# Editing a minibinder against a fungal DUF1440 protein

The target was a DUF1440 domain-containing protein from the leotiomyceta fungi, and the binder was a helical protein of 73 residues.

Target sequence: MPQYHHPGGTVSYPDAKSLYPSVPRVSFGRAVAIGLSAGFLGALVMSGTNKLEQLLTHRPNSYVPARTIGNHLGVSASFYERNTNLLNHVHHFGMGILTGPVRAVMSYYGVIGPFAAFVHTGIRMMMDQSVELAAGTSAVPWSWPINEQVVDVLHKGVYAVVTGYVCDRLVRGVDWFGRD

Starting binder sequence: MKIKSLEDLKKYFDLDDLDKIDPNNPEEIDLFLYSTGKAKIVPEIDLEDIDDNVPLTDKQKKVIKEMYASLRT

Folding the sequences together gives this model.
């Protein structure tokens, strides 16, 4: 390919791959903000797949999220009774939003793709379990029936994949496999 | 810990409360756990540790089973 020359000499353009894969596209603060939004989107998709899974398996709703946030905020039993479903949703989406920046920071420092999704699933599970255990609303996860452990991993995995895809795209400009 | 008598069980559960709860209604189970704080008291009690000789009705046993199930997820 012929190059266009300016009177001051030949200009060489940097390789596009060297500009994108090695650096984040945004500041750290903007990465955190992206993480909040990505976490919300991840929680939305996880809610949809959770409802689909419940429809197919006939598994009842869990109220652990509602009890968890209720205990942490110290709301009265009468307020809880009137607002159980709201508290359930607030905790569910709140945890999704708050754990999203973890994934954005991973993208910011170059931890991306399926490996990062695997790690983020574990982090989301540990954060949920810690918050629930601190509220006294859940038993330790290794004491759960195996089917409940599997369902929990699958839903948190859906969250982590969606959140991670958004974070990798917006923080680093790459797809799920690290490609431009 | 093994629960071998009704007196041992009463440390954790009020039998009158167990009789009031519909074990088929997860909202009643949830409200009971929240309003009484039982979720904080019994998260480590394994239902299998309750001796078969403890005199519980089928309804009471089912309420306890549903409370433990609610603590796991």

The target's site combined a largely helical face, bearing Y63, R67, A77 and Y80, with a loop running through G136 to P145. All structures and outcomes here came from computation, not from experiment.

Initially, the binder's third helix lay against the helical face, while its fourth helix, sixth helix and tail reached the loop. Every edit below refers to the binder.

## D30E, Y34G and E44D

This candidate came out far behind the starting design in the prediction. Binder D30 had formed a salt bridge with target R67, and binder Y34 had nestled between target R67, A77 and Y80. Lengthening the acid and deleting the ring may both have hurt, but no reliable pose emerged to show how.

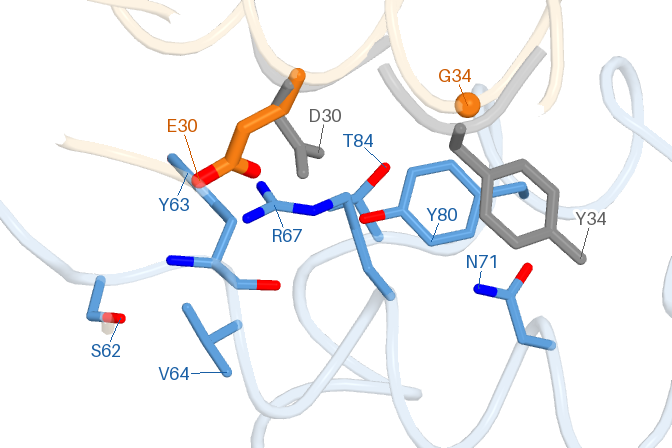
Y34G and D30E overlaid on the earlier pose, with old side chains gray, new ones orange, and target residues including R67 and Y80 blue. These views use one predicted model apiece and draw its polar contacts as dashes; the text follows the consensus of the predictions, so the two can differ.

## E27K, D30N, Y34K and L71F

The prediction put these edits far behind, with no dependable placement. Together they removed two acids and added two lysines on the helix facing target R67, plausibly trading attraction for repulsion.

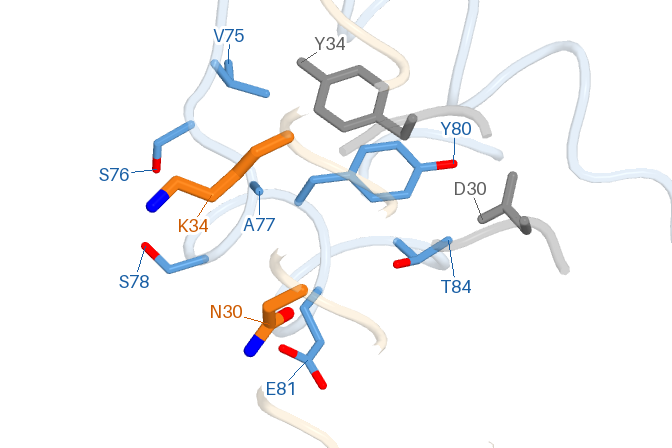
Y34K and D30N on the earlier pose, near target A77, Y80 and E81.

## Y34W, R72K and T73M

This combination also finished far behind, its geometry uncertain. Tryptophan is aromatic but bulkier than tyrosine, and lacks the hydroxyl suited to bonding with the backbone of target G70 and V75. The tail edits could also have disturbed contacts with target W144, P145 and E148.

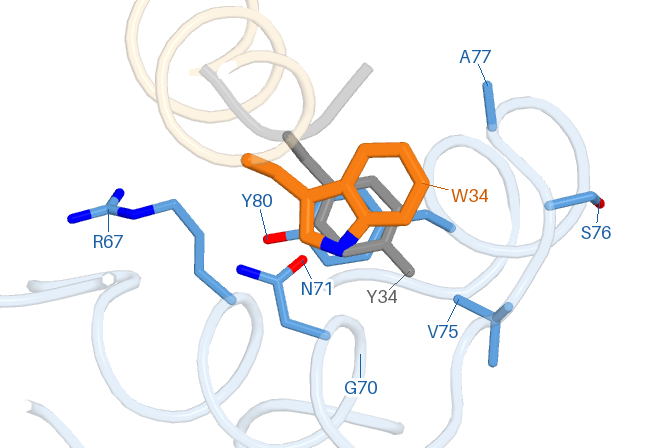
Y34W beside target R67, G70, V75 and Y80.

## L33S, L71Y and T73I

These edits left the candidate behind the running best. Binder L33 had rested against target R67, which a small, polar serine would cover less well. Binder positions 71 and 73 had also touched the target, and without a trustworthy pose the cause stayed open.

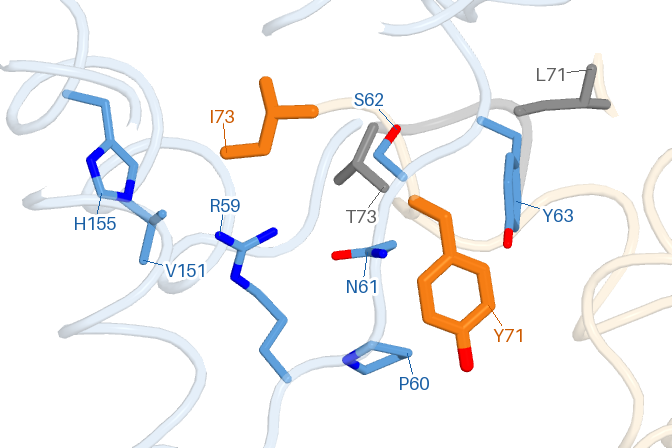
T73I and L71Y on the earlier pose, near target R59, S62 and Y63.

## E28D, Y34K, E44Y and V54L

In the prediction, this candidate fell far behind. Of the four binder residues, only Y34 had made steady contact with the target. Exchanging its flat ring for a flexible cation was therefore the likeliest cause, although the new arrangement was unresolved.

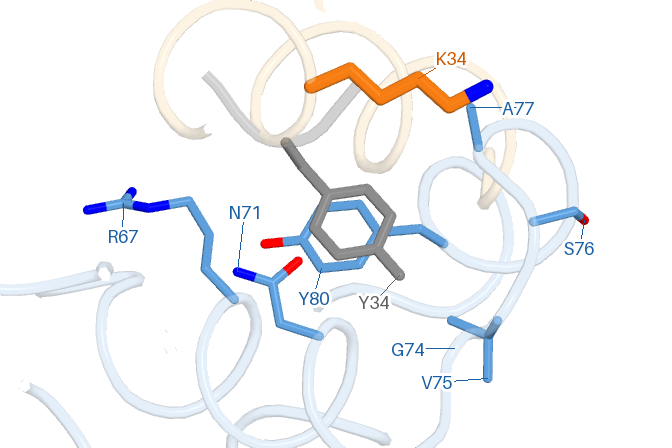
Y34K on the earlier pose, among target R67, N71 and Y80.

## E27L, Y34F and K65E

The candidate trailed by a wide margin and could not be placed reliably. Phenylalanine kept the ring at binder position 34 but offered no hydroxyl to the target backbone. That loss may have mattered, as may replacing binder E27 beside target Y63.

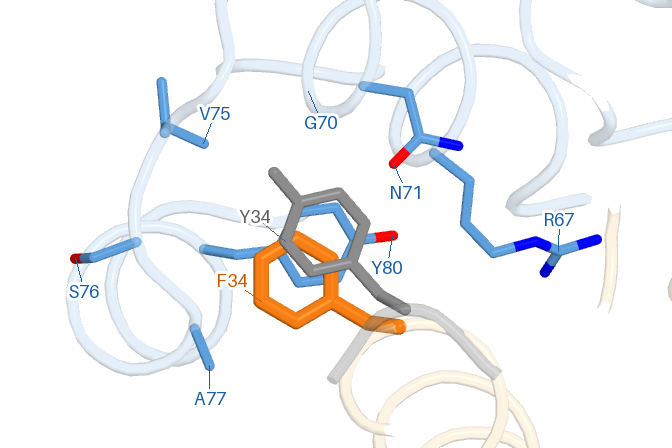
Y34F on the earlier pose, facing target G70, V75 and Y80.

## L31A, Y34F, A39S and S70R

These four edits came out far behind. Besides removing the same hydroxyl, they shortened binder L31, which had leaned on target E81, and put arginine where binder S70 had hydrogen-bonded to target R67. Repulsion between the arginines was plausible, but the pose was too uncertain to tell.

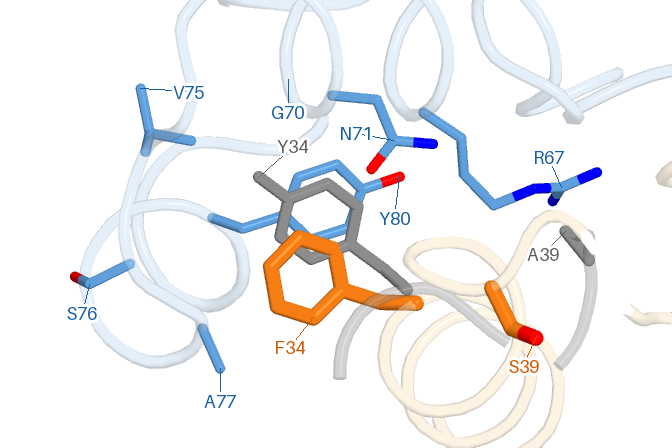
Y34F and A39S on the earlier pose, with target R67, V75 and Y80.

## Y34K, P43T, E44Y and L71F

Again the prediction fell far behind, without a settled pose. Binder P43 had only grazed target A139, and binder E44 had lacked a steady partner. Suspicion rested mainly on losing the extensively packed tyrosine.

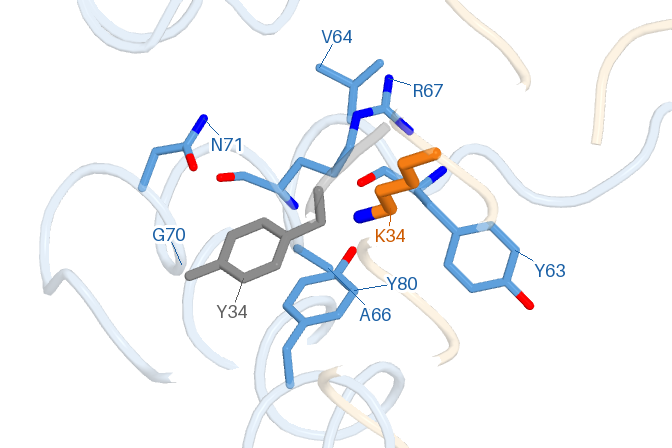
Y34K on the earlier pose, near target Y63, R67 and Y80.

## P43N, S70N and L71F

This candidate came out about level and was not kept. Binder N70 retained the backbone hydrogen bond to target R67 but lost the side-chain one. Binder F71 lay against target T137, S138 and A139 in place of the earlier backbone bonds, while binder N43 only brushed the target. Added packing may have offset lost hydrogen bonding.

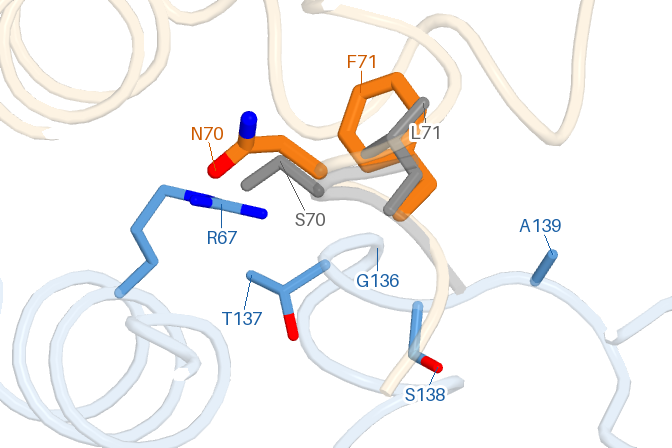
L71F and S70N with target R67, T137, S138 and A139.

## E27I, S35A and D52N

The prediction placed this set far behind, with no credible pose. Binder E27 had lain against target Y63, and binder S35 had skimmed target A77. Isoleucine branches close to the backbone and may have suited the helix poorly, but these modest contacts did not explain so large a loss.

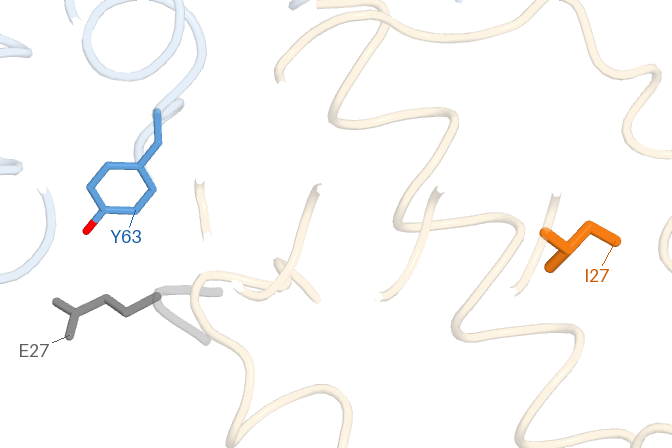
E27I on the earlier pose, beside target Y63.

## N25D, E27Q, S35K and A69R

This candidate came out ahead and became the running best, carrying all four edits forward. Binder Q27 kept the contact with target Y63, and binder D25 made no steady contact. Binder K35 now packed against target A77, binder R69 reached target P60, and the unedited binder T73 gained target W144. The long stems of lysine and arginine probably spanned gaps that serine and alanine could not, though neither edit was tested alone.

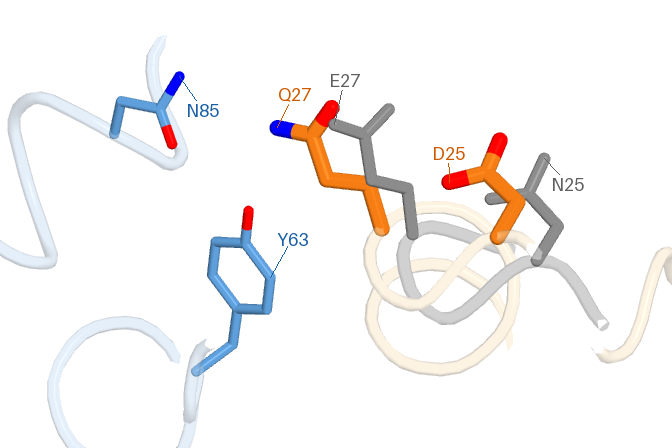
E27Q and N25D with target Y63 and N85.

## V42I, D52N and E66M

These edits moved the prediction ahead again, and all three joined the running best. None of the positions touched the target steadily before or after. Elsewhere, binder P26 gained contact with target Y63, and binder T73 lost target W144. The contacts gave no clear explanation; an adjustment within the binder's fold was one possibility.

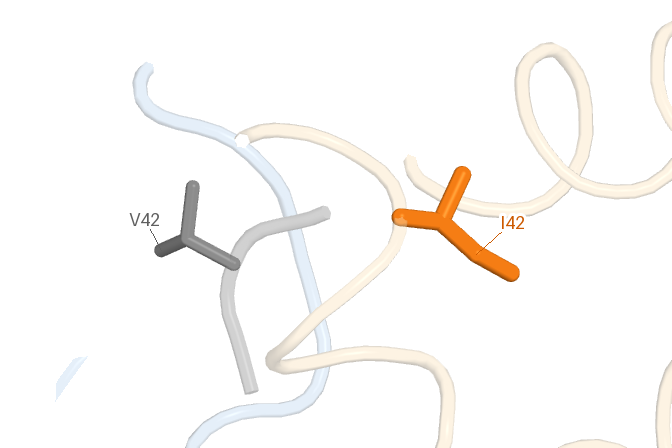
V42I with the old binder laid onto the new pose and no target residue close enough to draw.

## D30M, L31K, L33W and K35F

Against the new running best, this candidate landed far behind. Methionine could not reproduce binder D30's salt bridge to target R67 or its hydrogen bond to target Y80, and the added rings may have crowded the helix face. No reliable pose was available to separate these effects.

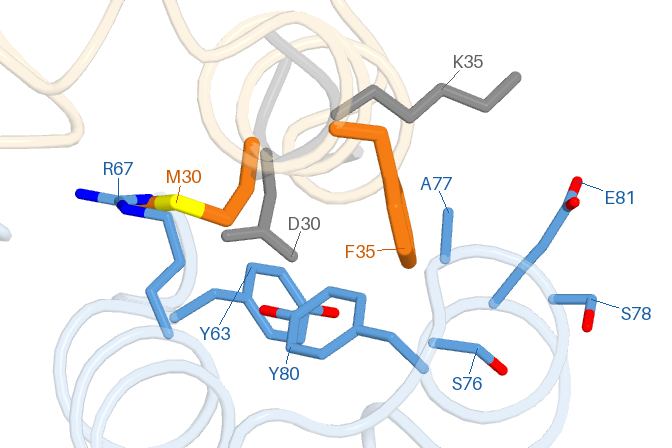
D30M and K35F on the earlier pose, near target R67, A77 and Y80.

## Q27K, Y34F, A39T and R69D

This set came out far behind in the prediction. Binder F34 preserved the ring's packing but lost the hydrogen bonds to target G70 and V75. Binder D69 gave up target P60 and sat near the like charge of target E148. Binder K27 still met target Y63, although binder P26 no longer did. A new hydrogen bond from binder T39 to the backbone of target G136 apparently could not compensate.

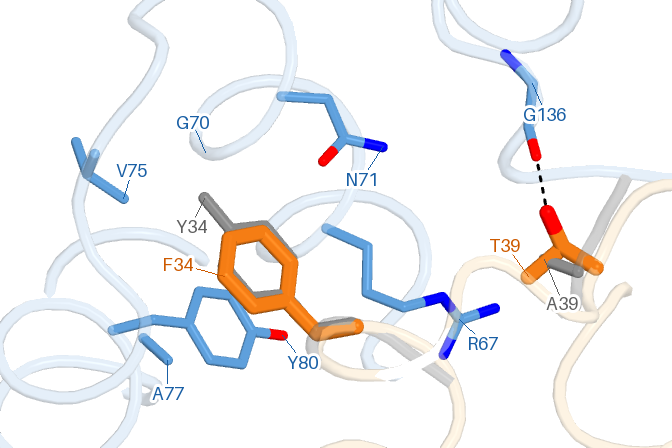
Y34F and A39T with target G70, V75, Y80 and G136.

## L33A, P43G, L71R and R72Q

The candidate dropped far behind, and its pose shifted. Binder A33 still touched target R67, but binder G43 and R71 let go of target A139. Binder Q72 lost the arginine's packing against target W144, P145 and E148, its backbone bonding to target R59 instead. Binder E44 and I45 found new contacts around target V140, seemingly a poor substitute for the original hold on the loop.

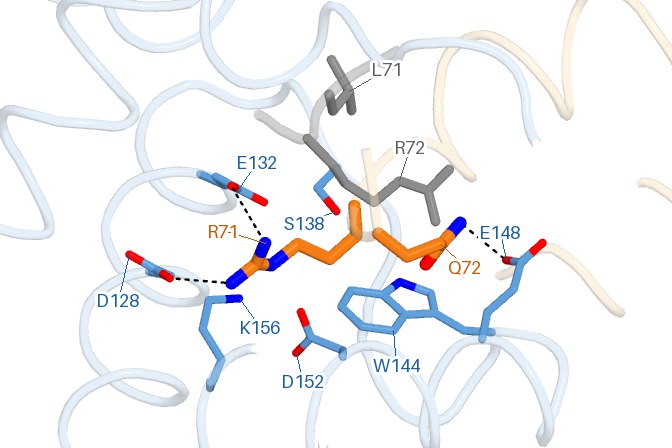
L71R and R72Q near target S138, W144 and E148, with the old binder laid onto the new pose.

## P26L, Q27Y and T73V

The prediction left these edits far behind. Binder positions 26 and 27 both abandoned target Y63, the leucine for target P60 and the tyrosine for target T84. Binder position 73 moved from target V64 to W144, and binder L71 stopped packing against target S138. Uncovering the ring of target Y63 may have cost more than the new contacts returned.

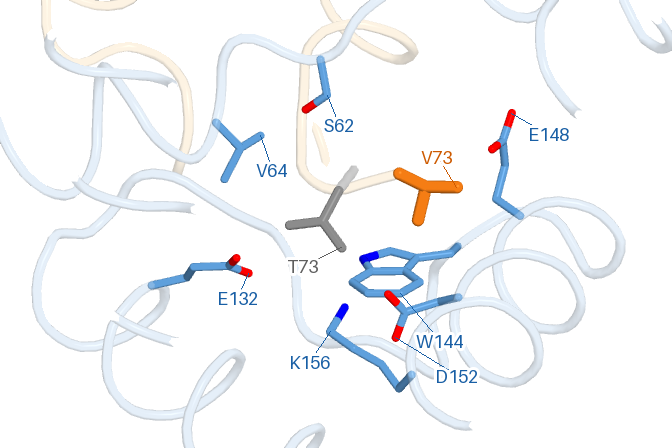
T73V among target V64, W144 and E148.

## Q27K, Y34F, E48D and L71M

This candidate ended far behind the running best. Binder F34 again packed in place without tyrosine's hydrogen bonds, while binder M71 kept the backbone pairing with target A139. Binder P26 and R69 lost their contacts with target Y63 and P60, respectively. The missing hydroxyl was a recurring suspect, although both Y34F candidates with usable poses also carried Q27K.

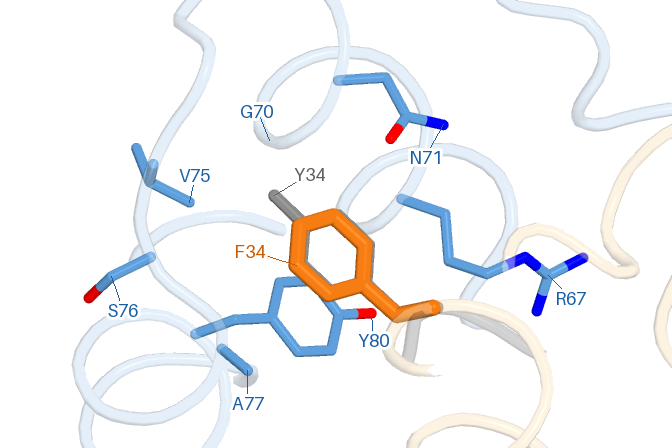
Y34F beside target R67, G70, V75 and Y80.

## The resulting design and the target's preferences

The overall best combined N25D, E27Q, S35K and A69R with V42I, D52N and E66M. It came out far ahead of the start in the prediction, and its interface was modelled with moderate confidence.

Final binder sequence: MKIKSLEDLKKYFDLDDLDKIDPNDPQEIDLFLYKTGKAKIIPEIDLEDIDNNVPLTDKQKKVIKMMYRSLRT

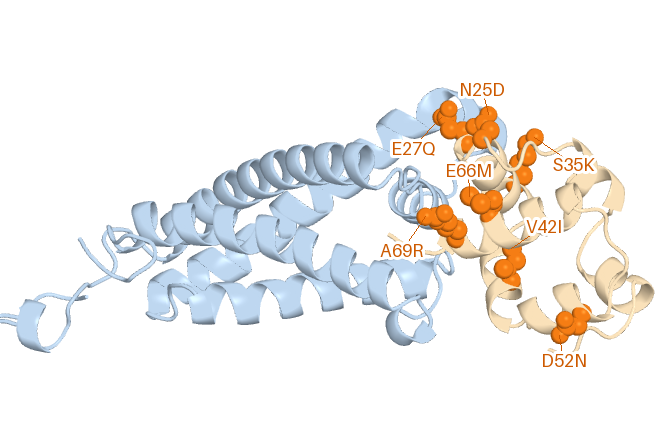
The final complex, with the target pale blue, the binder pale orange and the changed side chains as orange spheres.

On the helical face, the predictions favored tyrosine at binder position 34, combining ring packing with hydrogen bonds to the target backbone, and aspartate at 30, pairing with target R67 and Y80. Every candidate that replaced either fell far behind, though always with other edits present. Around them, the favored binder kept P26 and Q27 against target Y63, leucines at 31 and 33, and long, basic side chains at 35 and 69 reaching target A77 and P60.

At the target loop, the predictions favored a hydrophobic residue at binder position 71, with leucine retained and phenylalanine tolerated in one combination, and arginine at 72 against target W144, P145 and E148. They disfavored combinations that removed the tyrosine hydroxyl or the salt bridge, uncovered target Y63, placed an acid near target E148, or loosened the binder's hold on the loop.